Designing a minibinder against a bacterial helix-turn-helix transcriptional regulator

Target sequence: MEMRAASDSVERLAALAHGARLALFRLLVQAGPEGLPAGEIGRQLGRPPNSVSFHLARLRHAGLITSERKGRSIVYAASYETIRGLVDYLTENCCGRSAEGCPPACRPEDSNDNRRS

Starting binder: GKKLKLKKVLKLLKKISKVIKNALPGESKGWVEMLKEEAARVKASPTKFAYDDGADMLDFIYKNLKDKMSKKDAKKLKKLIKKTKKVVAQ

Predicted structure:
């Protein structure tokens, strides 16, 4: 069922359409599922705490990140399911799936890449 | 045109910063830095996306500050934000 996939994807892309917010999101993707607290995010990006808080709120509203209380801190992590879903939606039926000469970029999960690693 | 819109937006962001500084002299630094950063971004790339994101930021600022300042200052802040969003929408 794809009725809401386009609407969700537009919202997610809009949330990423900011240089600082994209950098923040990439930082969380790279930090792994354990995530980072807001203070550490601010330190690594060299950005004011209130700016970081705004960007975290925007990313969370779009479903691109989650938050969890761990002890006395709130920890933020990328939603890897959301990332995969967005990429899958954007590449769904790429080249009509049967077109010869379709570039490898249309198949990010191409098993042929496993033979070369 | 586009240059006049940008000048109006930047002037309004300065006025918003002043209201926040005056209303929260011990607590305004982080909010003022946030506004300076967004002003620089809008100036560097005055696109619909940049203006819309800046408008959302202004709503975020109001939501966080309205209960930390006098009702008079909160109303002044809200009026400036509304005016800025109107200019952005033109």
């Amino acid at each position: 069922m794809e009725m809401r996939a386009a609407s969700d994807s537009v919202e997610r892309l809009a949330a990423l359409a900011h240089g600082a917010r994209l950098a923040l999101f990439r930082l969380l993707v790279q930090a792994g599922p354990e995530g980072l607290p807001a203070g550490e995010i601010g330190r690594q990006l060299g950005r004011p705490p209130n700016s970081v808080s705004f960007h975290l709120a925007r990313l969370r509203h779009a479903g691109l990140i989650t938050s969890e209380r761990k002890g006395r801190s709130i920890v933020y992590a990328a939603s890897y399911e959301t990332i995969r879903g967005l990429v899958d939606y954007l590449t769904e039926n790429c080249c009509g799936r049967s077109a010869e000469g379709c570039p490898p970029a249309c198949r990010p999960e191409d098993s042929n890449d496993n033979r070369r690693s | 045109g586009k240059k006049l819109k940008l000048k109006k937006v930047l002037k309004l962001l300065k006025k918003i910063s002043k209201v926040i500084k005056n209303a929260l002299p011990g607590e305004s630094k982080g909010w003022v830095e946030m506004l300076k950063e967004e002003a620089a971004r809008v100036k560097a790339s005055p696109t619909k996306f940049a203006y819309d994101d800046g408008a959302d930021m202004l709503d975020f600022i109001y939501k966080n500050l309205k209960d930390k300042m006098s009702k008079k200052d909160a109303k002044k802040l809200k009026k400036l934000i509304k005016k800025t969003k109107k200019v952005v929408a033109q």

All structures and binding outcomes here were computed, and none was measured in an experiment.

1. With Ser17Ala, Gly30Ser and Arg41Tyr, the binder was predicted to hold the target about as firmly as the starting design did. Position 17, in helix 1, made no lasting contact as either residue. In helix 2, Ser30 hydrogen-bonded to target Asn50, which glycine had only grazed. Tyr41 lay against target His18, as arginine had, but traded a hydrogen bond to that residue for one to the backbone of target Ala17. The new contacts brought no net gain, and the starting design remained the incumbent, the design to beat.

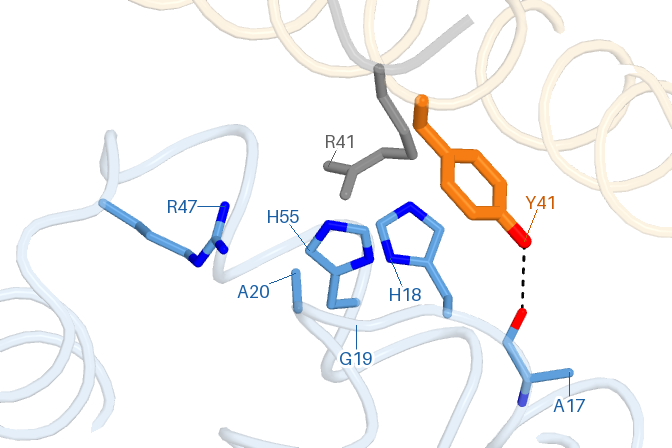
Arg41Tyr near target Ala17 and His18, with the old side chain gray, the new one orange and target residues blue. The close-ups each come from a single predicted structure, whose polar contacts are dashed; the text goes by what most predictions agree on, which may be fewer bonds.

2. Against the target, the variant with Arg41His, Asp53Asn and Met57Tyr was predicted to perform worse than the incumbent. It could not be placed reliably, so only the old contacts offered clues. In helix 3, Asp53 had formed salt bridges with target Arg21 and Arg58, and Met57 had rested on target Phe54. Asparagine keeps the size of aspartate but lacks its charge, a plausible cost beside arginines.

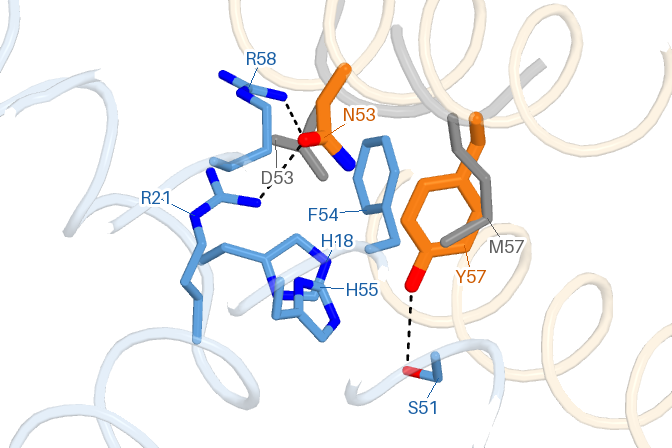
Asp53Asn and Met57Tyr near target Arg21, Phe54 and Arg58.

3. Gly30Gln strengthened predicted binding to the target. Where glycine had hardly made contact, glutamine lay against target Pro48 and Asn50 and hydrogen-bonded to Asn50 through backbone atoms. This closer fit apparently outweighed losses along helix 2, where Glu33 left target Pro48, and Met34 and Glu37 left target Ser51. The variant became the incumbent.

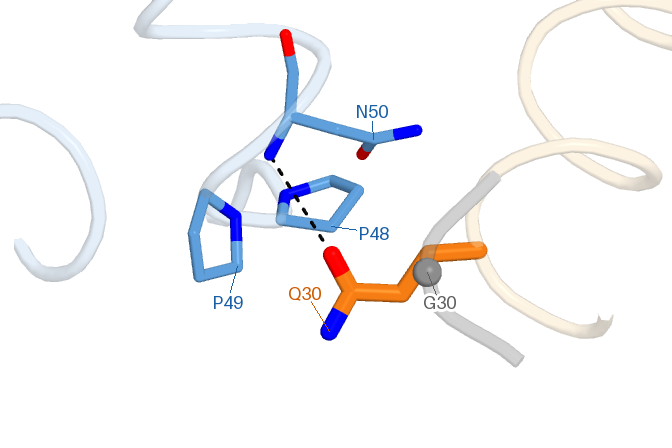
Gly30Gln beside target Pro48, Pro49 and Asn50.

4. With Glu33Arg, Glu37Asp and Phe49Leu, the binder held the target more firmly in the prediction. Leu49, in helix 3, settled against target Ala14, a small nonpolar contact that phenylalanine had not made. Position 33 had no lasting contact before or after, and the shorter Asp37 lost the salt bridge from glutamate to target Arg47. The leucine contact may have helped, but its share was not isolated. All three replacements were carried forward.

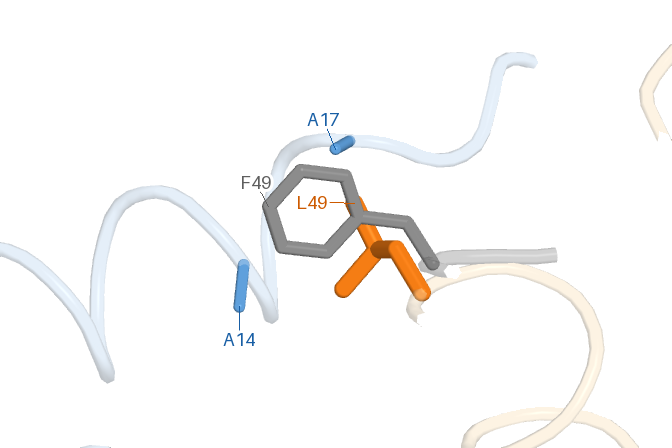
Phe49Leu near target Ala14 and Ala17.

5. The Arg41Glu variant was predicted to perform on par with the incumbent. Glutamate stayed against target His18 and added a hydrogen bond to the backbone of target Gly19. Elsewhere, Arg33 reached target Gly46 and Pro48, Met34 regained target Ser51, and Phe60 left target Ser53. Position 41 thus seemed to tolerate either charge, and the incumbent kept its arginine.

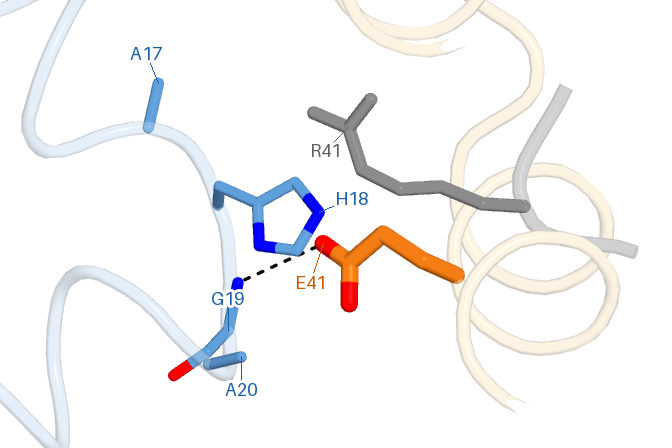
Arg41Glu beside target His18 and Gly19.

6. Gln30Gly weakened predicted binding. Restoring glycine removed the hydrogen bonding to target Asn50 and left only a glancing contact. Leu49 also slipped off target Ala14, although Met34 reached target Ser51. This reversal supported the value of glutamine in this setting, and Gln30 stayed.

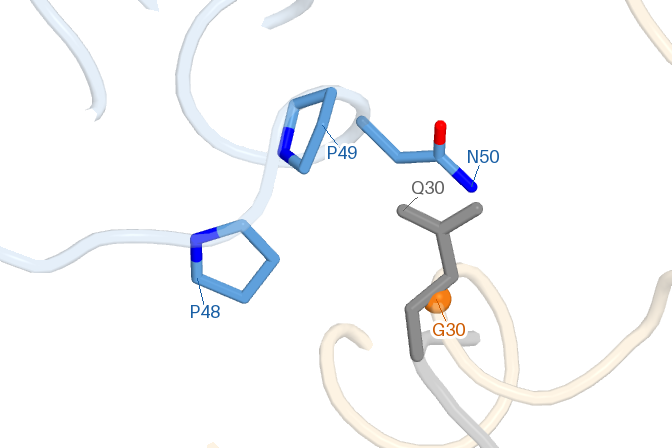
Gln30Gly beside target Pro48, Pro49 and Asn50.

7. With Gln30Phe, Asp53Arg and Phe60Trp, the binder was predicted to hold the target far less firmly. No dependable complex emerged. Arginine put a positive charge where aspartate had paired with target Arg21 and Arg58, making repulsion a likely contributor. Larger rings also replaced Gln30, at target Asn50, and Phe60, which had lain in helix 3 against target Ser53 and Phe54.

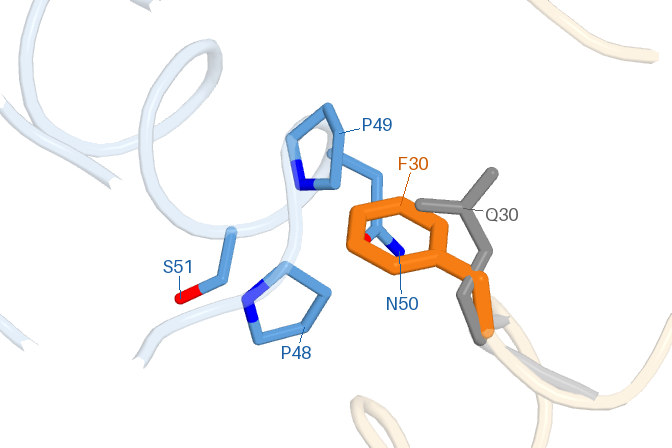
Gln30Phe near target Pro48 and Asn50, with the variant laid onto the earlier design's pose.

8. The variant with Gln30Asn, Met57Lys and Phe60Ile performed far worse than the incumbent in the prediction, and its position on the target was uncertain. Met57 and Phe60 had both covered target Phe54. A charged lysine and a shorter, branched isoleucine probably suited that aromatic surface less well, while asparagine shortened the side chain facing target Asn50.

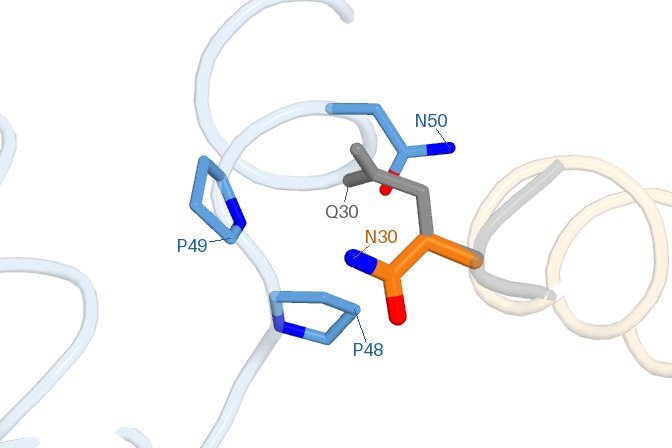
Gln30Asn near target Pro48 and Asn50, with the variant superimposed on the earlier design's pose.

9. Gln30Ser, Trp31His and Leu49Phe greatly weakened predicted binding, leaving no trustworthy arrangement to inspect. Gln30 and Trp31 had both lain against target Asn50, and both became smaller, while the leucine at target Ala14 was lost. Ser30 and Phe49 had been tolerated together in variant 1, which cast some suspicion on the loss of the broad tryptophan ring, although the background differed.

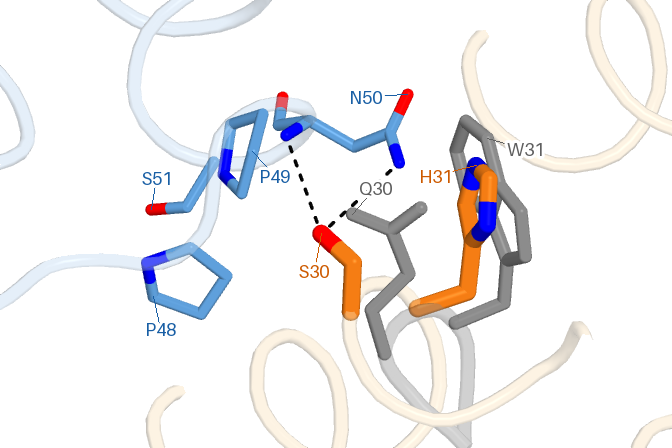
Gln30Ser and Trp31His near target Pro48, Asn50 and Ser51.

10. With Met34Asn, Arg41Lys and Met57Phe, the modelled binder held the target far less firmly and could not be positioned with confidence. Met34 had spanned target Asn50 and Phe54, and Met57 had also met Phe54. Short, polar asparagine and rigid phenylalanine may have been poor substitutes for these flexible, nonpolar chains. Lysine kept the charge of Arg41 at target His18, but its separate effect was unknown.

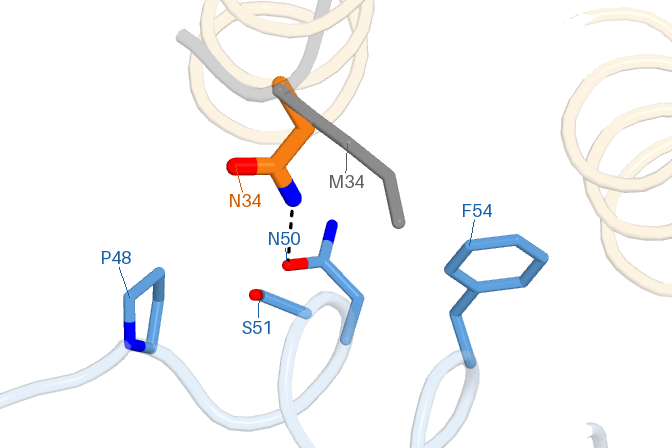
Met34Asn near target Asn50, Ser51 and Phe54.

11. The variant with Gln30Ser, Asp53Gln and Asp56Ile was predicted to perform far worse than the incumbent, with no reliable complex. Asp56 had lain against target Phe54 and shared target Arg58 with Asp53. Neutralizing both aspartates removed the binder's charge pairing with target Arg21 and Arg58, a likely cause, though the residue facing target Asn50 changed too.

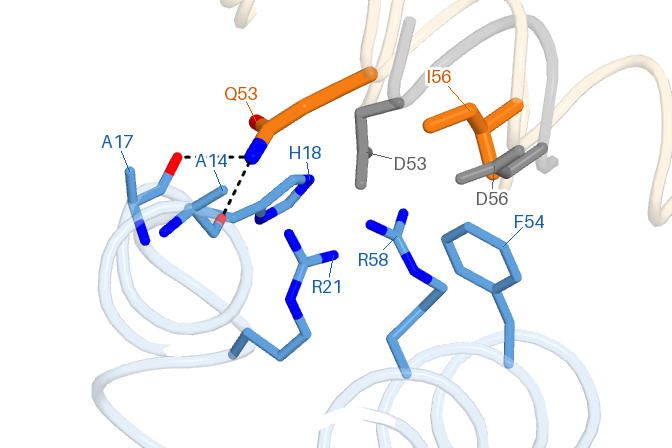
Asp53Gln and Asp56Ile near target Arg21, Phe54 and Arg58.

12. Gln30Gly, Arg41Glu and Gly54Leu together strengthened predicted binding. Gly30 gave up the hydrogen bonding to target Asn50 and only brushed target Pro48. Glu41 met target His18 and the Gly19 backbone, with the same shifts elsewhere as in variant 5, including Arg33 hydrogen-bonding to the backbone of target Gly46. The binder's Leu54, in helix 3, made no lasting target contact.

The contacts did not explain the gain, since Gln30Gly alone had hurt and Arg41Glu alone had tied. Leucine favors helices more than glycine and may have steadied helix 3, but it was never tested alone. All three replacements entered the incumbent.

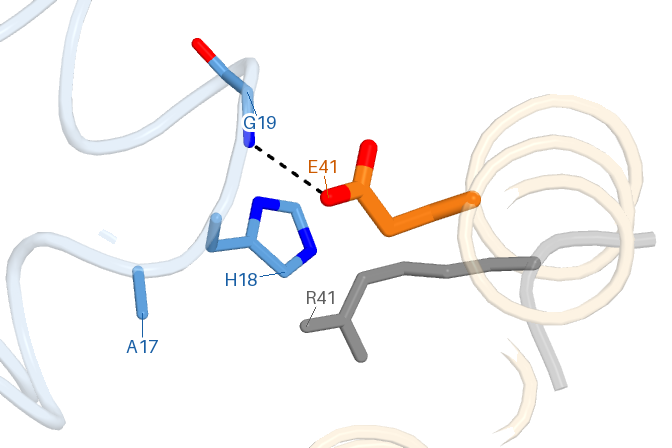
Arg41Glu beside target Ala17, His18 and Gly19.

13. With Arg33Glu, Glu41Tyr and Leu49His, the binder was predicted to hold the target less firmly. Glu33 still touched target Pro48 but lost the bond to the Gly46 backbone, as expected of a side chain that cannot donate to a carbonyl. Tyr41 bonded to the backbone of target Ala17 instead of Gly19, and the binder's Glu38 no longer lay against target His18. His49 kept the contact with target Ala14 but made it more polar. Any of these changes could have contributed.

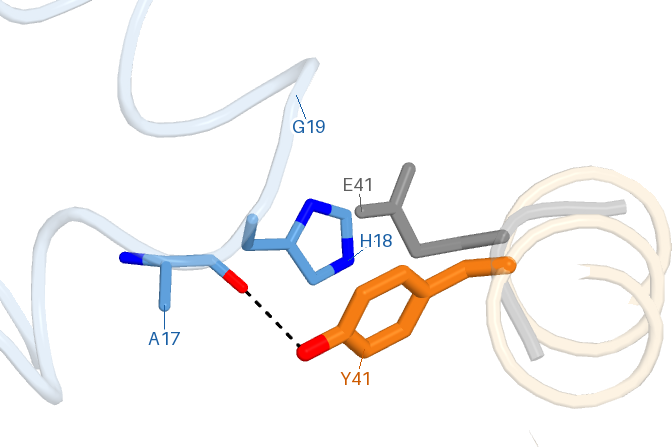
Glu41Tyr beside target Ala17, His18 and Gly19.

14. The Asp56Glu variant performed on par with the incumbent in the prediction. The longer acid kept the salt bridge to target Arg58 and the contact with target Phe54, and also lay along Arg58. Either length of acidic side chain evidently fitted here, and Asp56 was retained.

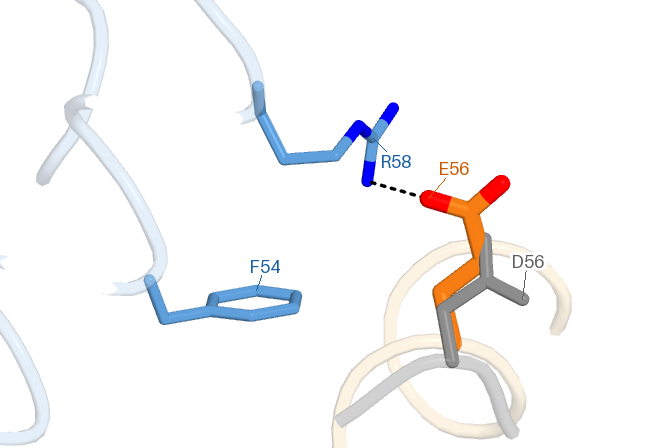
Asp56Glu beside target Phe54 and Arg58.

15. Trp31Arg, Tyr51Trp and Asp53Tyr sharply weakened predicted binding, and the variant had no well-defined placement. The binder's Tyr51, in helix 3, had made no lasting target contact. The other replacements removed the ring against target Asn50 and the charge facing target Arg21 and Arg58, making them the more obvious suspects.

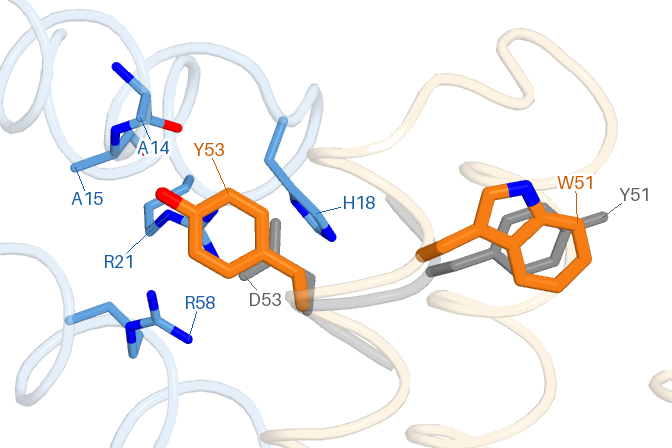
Asp53Tyr and Tyr51Trp near target Ala14, His18, Arg21 and Arg58.

16. With Asp37Lys, Glu38Arg and Asp53Leu, the binder's predicted hold was far weaker, and no credible complex was found. In the incumbent, Asp37 now formed a salt bridge with target Arg47, Glu38 hydrogen-bonded to target His18, and Asp53 paired with target Arg21 and Arg58. Exchanging these acids for two bases and a leucine probably turned attraction to this arginine-rich surface into repulsion.

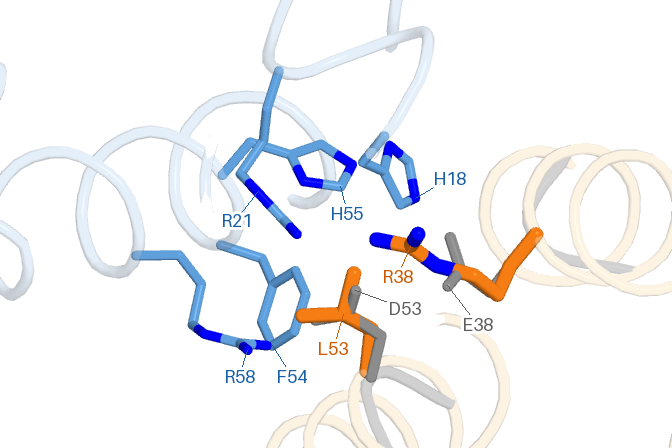
Asp53Leu and Glu38Arg near target His18, Arg21 and Arg58, with the variant laid onto the earlier design's pose.

17. The variant with Met34Leu, Glu41Asp and Leu49Glu was predicted to perform far worse than the incumbent, and its placement was doubtful. Branched leucine may not have matched the reach of methionine across target Asn50, Ser51 and Phe54, and aspartate may have fallen short of target Gly19. Glu49 put a charge where leucine had met the nonpolar target Ala14.

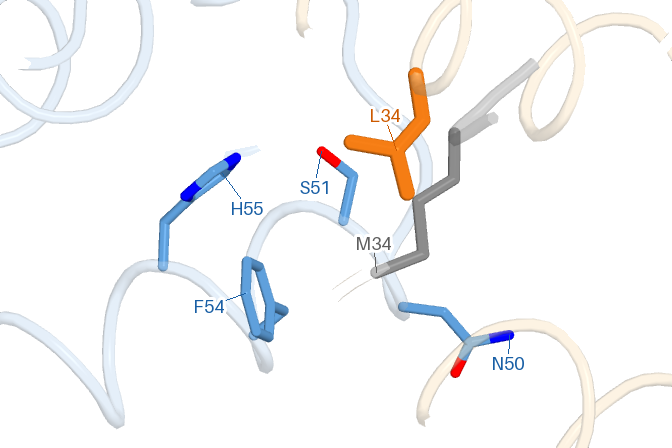
Met34Leu near target Asn50, Ser51 and Phe54.

18. Glu38Pro, Asp56Tyr and Phe60Tyr greatly weakened predicted binding. Without a reliable complex, the causes could only be inferred. Proline removed the side chain that had bonded to target His18 and may have distorted helix 2. Tyr56 could not form the salt bridge to target Arg58, and Tyr60 added a polar hydroxyl to a ring that had rested on target Phe54.

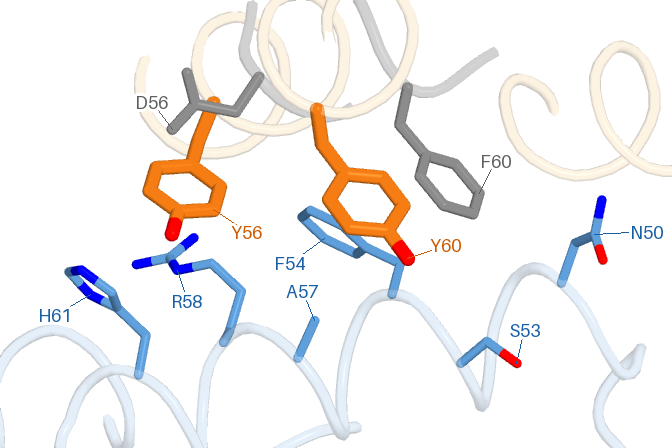
Asp56Tyr and Phe60Tyr near target Ser53, Phe54 and Arg58.

19. With Arg33Ile, Glu38His and Phe60Val, the binder was predicted to hold the target far less firmly, again without a dependable placement. The isoleucine side chain could not hydrogen-bond to target Gly46, histidine replaced the acid at target His18, and valine offered less surface to target Phe54. Both branched residues also favor helices less, which may have added to the cost.

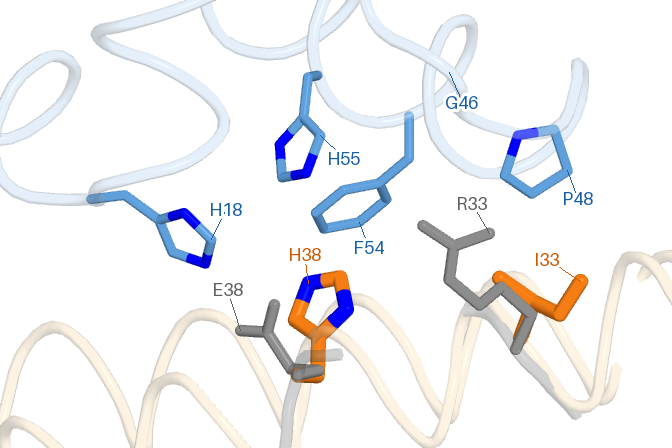
Glu38His and Arg33Ile near target His18, Gly46 and Pro48.

The best design was variant 12, with a confidently modelled interface and far better predicted binding than the start. It carried Glu33Arg, Glu37Asp, Arg41Glu, Phe49Leu and Gly54Leu, with position 30 back at glycine.

Final binder: GKKLKLKKVLKLLKKISKVIKNALPGESKGWVRMLKDEAAEVKASPTKLAYDDLADMLDFIYKNLKDKMSKKDAKKLKKLIKKTKKVVAQ

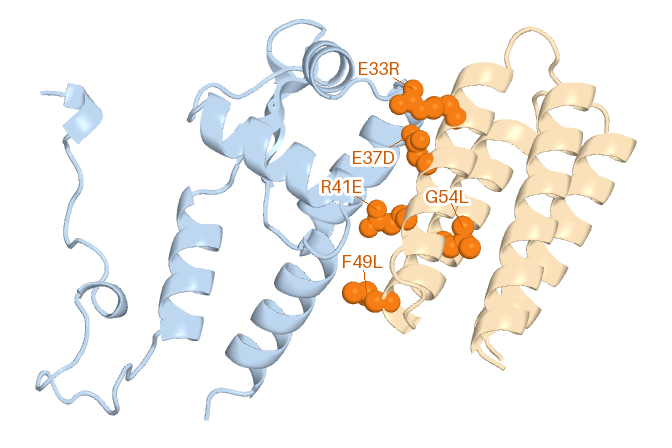
The whole final complex, with the target pale blue, the binder pale orange and side chains that differ from the start as orange spheres.

The predictions favored acids facing the target's arginines: binder Asp53 at Arg21 and Arg58, aspartate or glutamate at 56 for Arg58, and Asp37 near Arg47. They also favored nonpolar cover for target Phe54 from binder Met34, Met57 and Phe60, with Trp31 against target Asn50 and Leu49 against target Ala14. Around the target's loops, the best design used Glu38 and Glu41 at His18 and Gly19, and Arg33 at Gly46 and Pro48, though position 41 also accepted arginine. Glutamine at 30 helped but proved dispensable in the combination that put leucine at 54.

The predictions disfavored removing or reversing the charge at 53, removing it at 56, replacing Trp31 or Glu38, and altering the nonpolar side chains around target Phe54. Those losses all came from combined replacements, so they argued more strongly for preserving the acidic and nonpolar patches than for any single residue.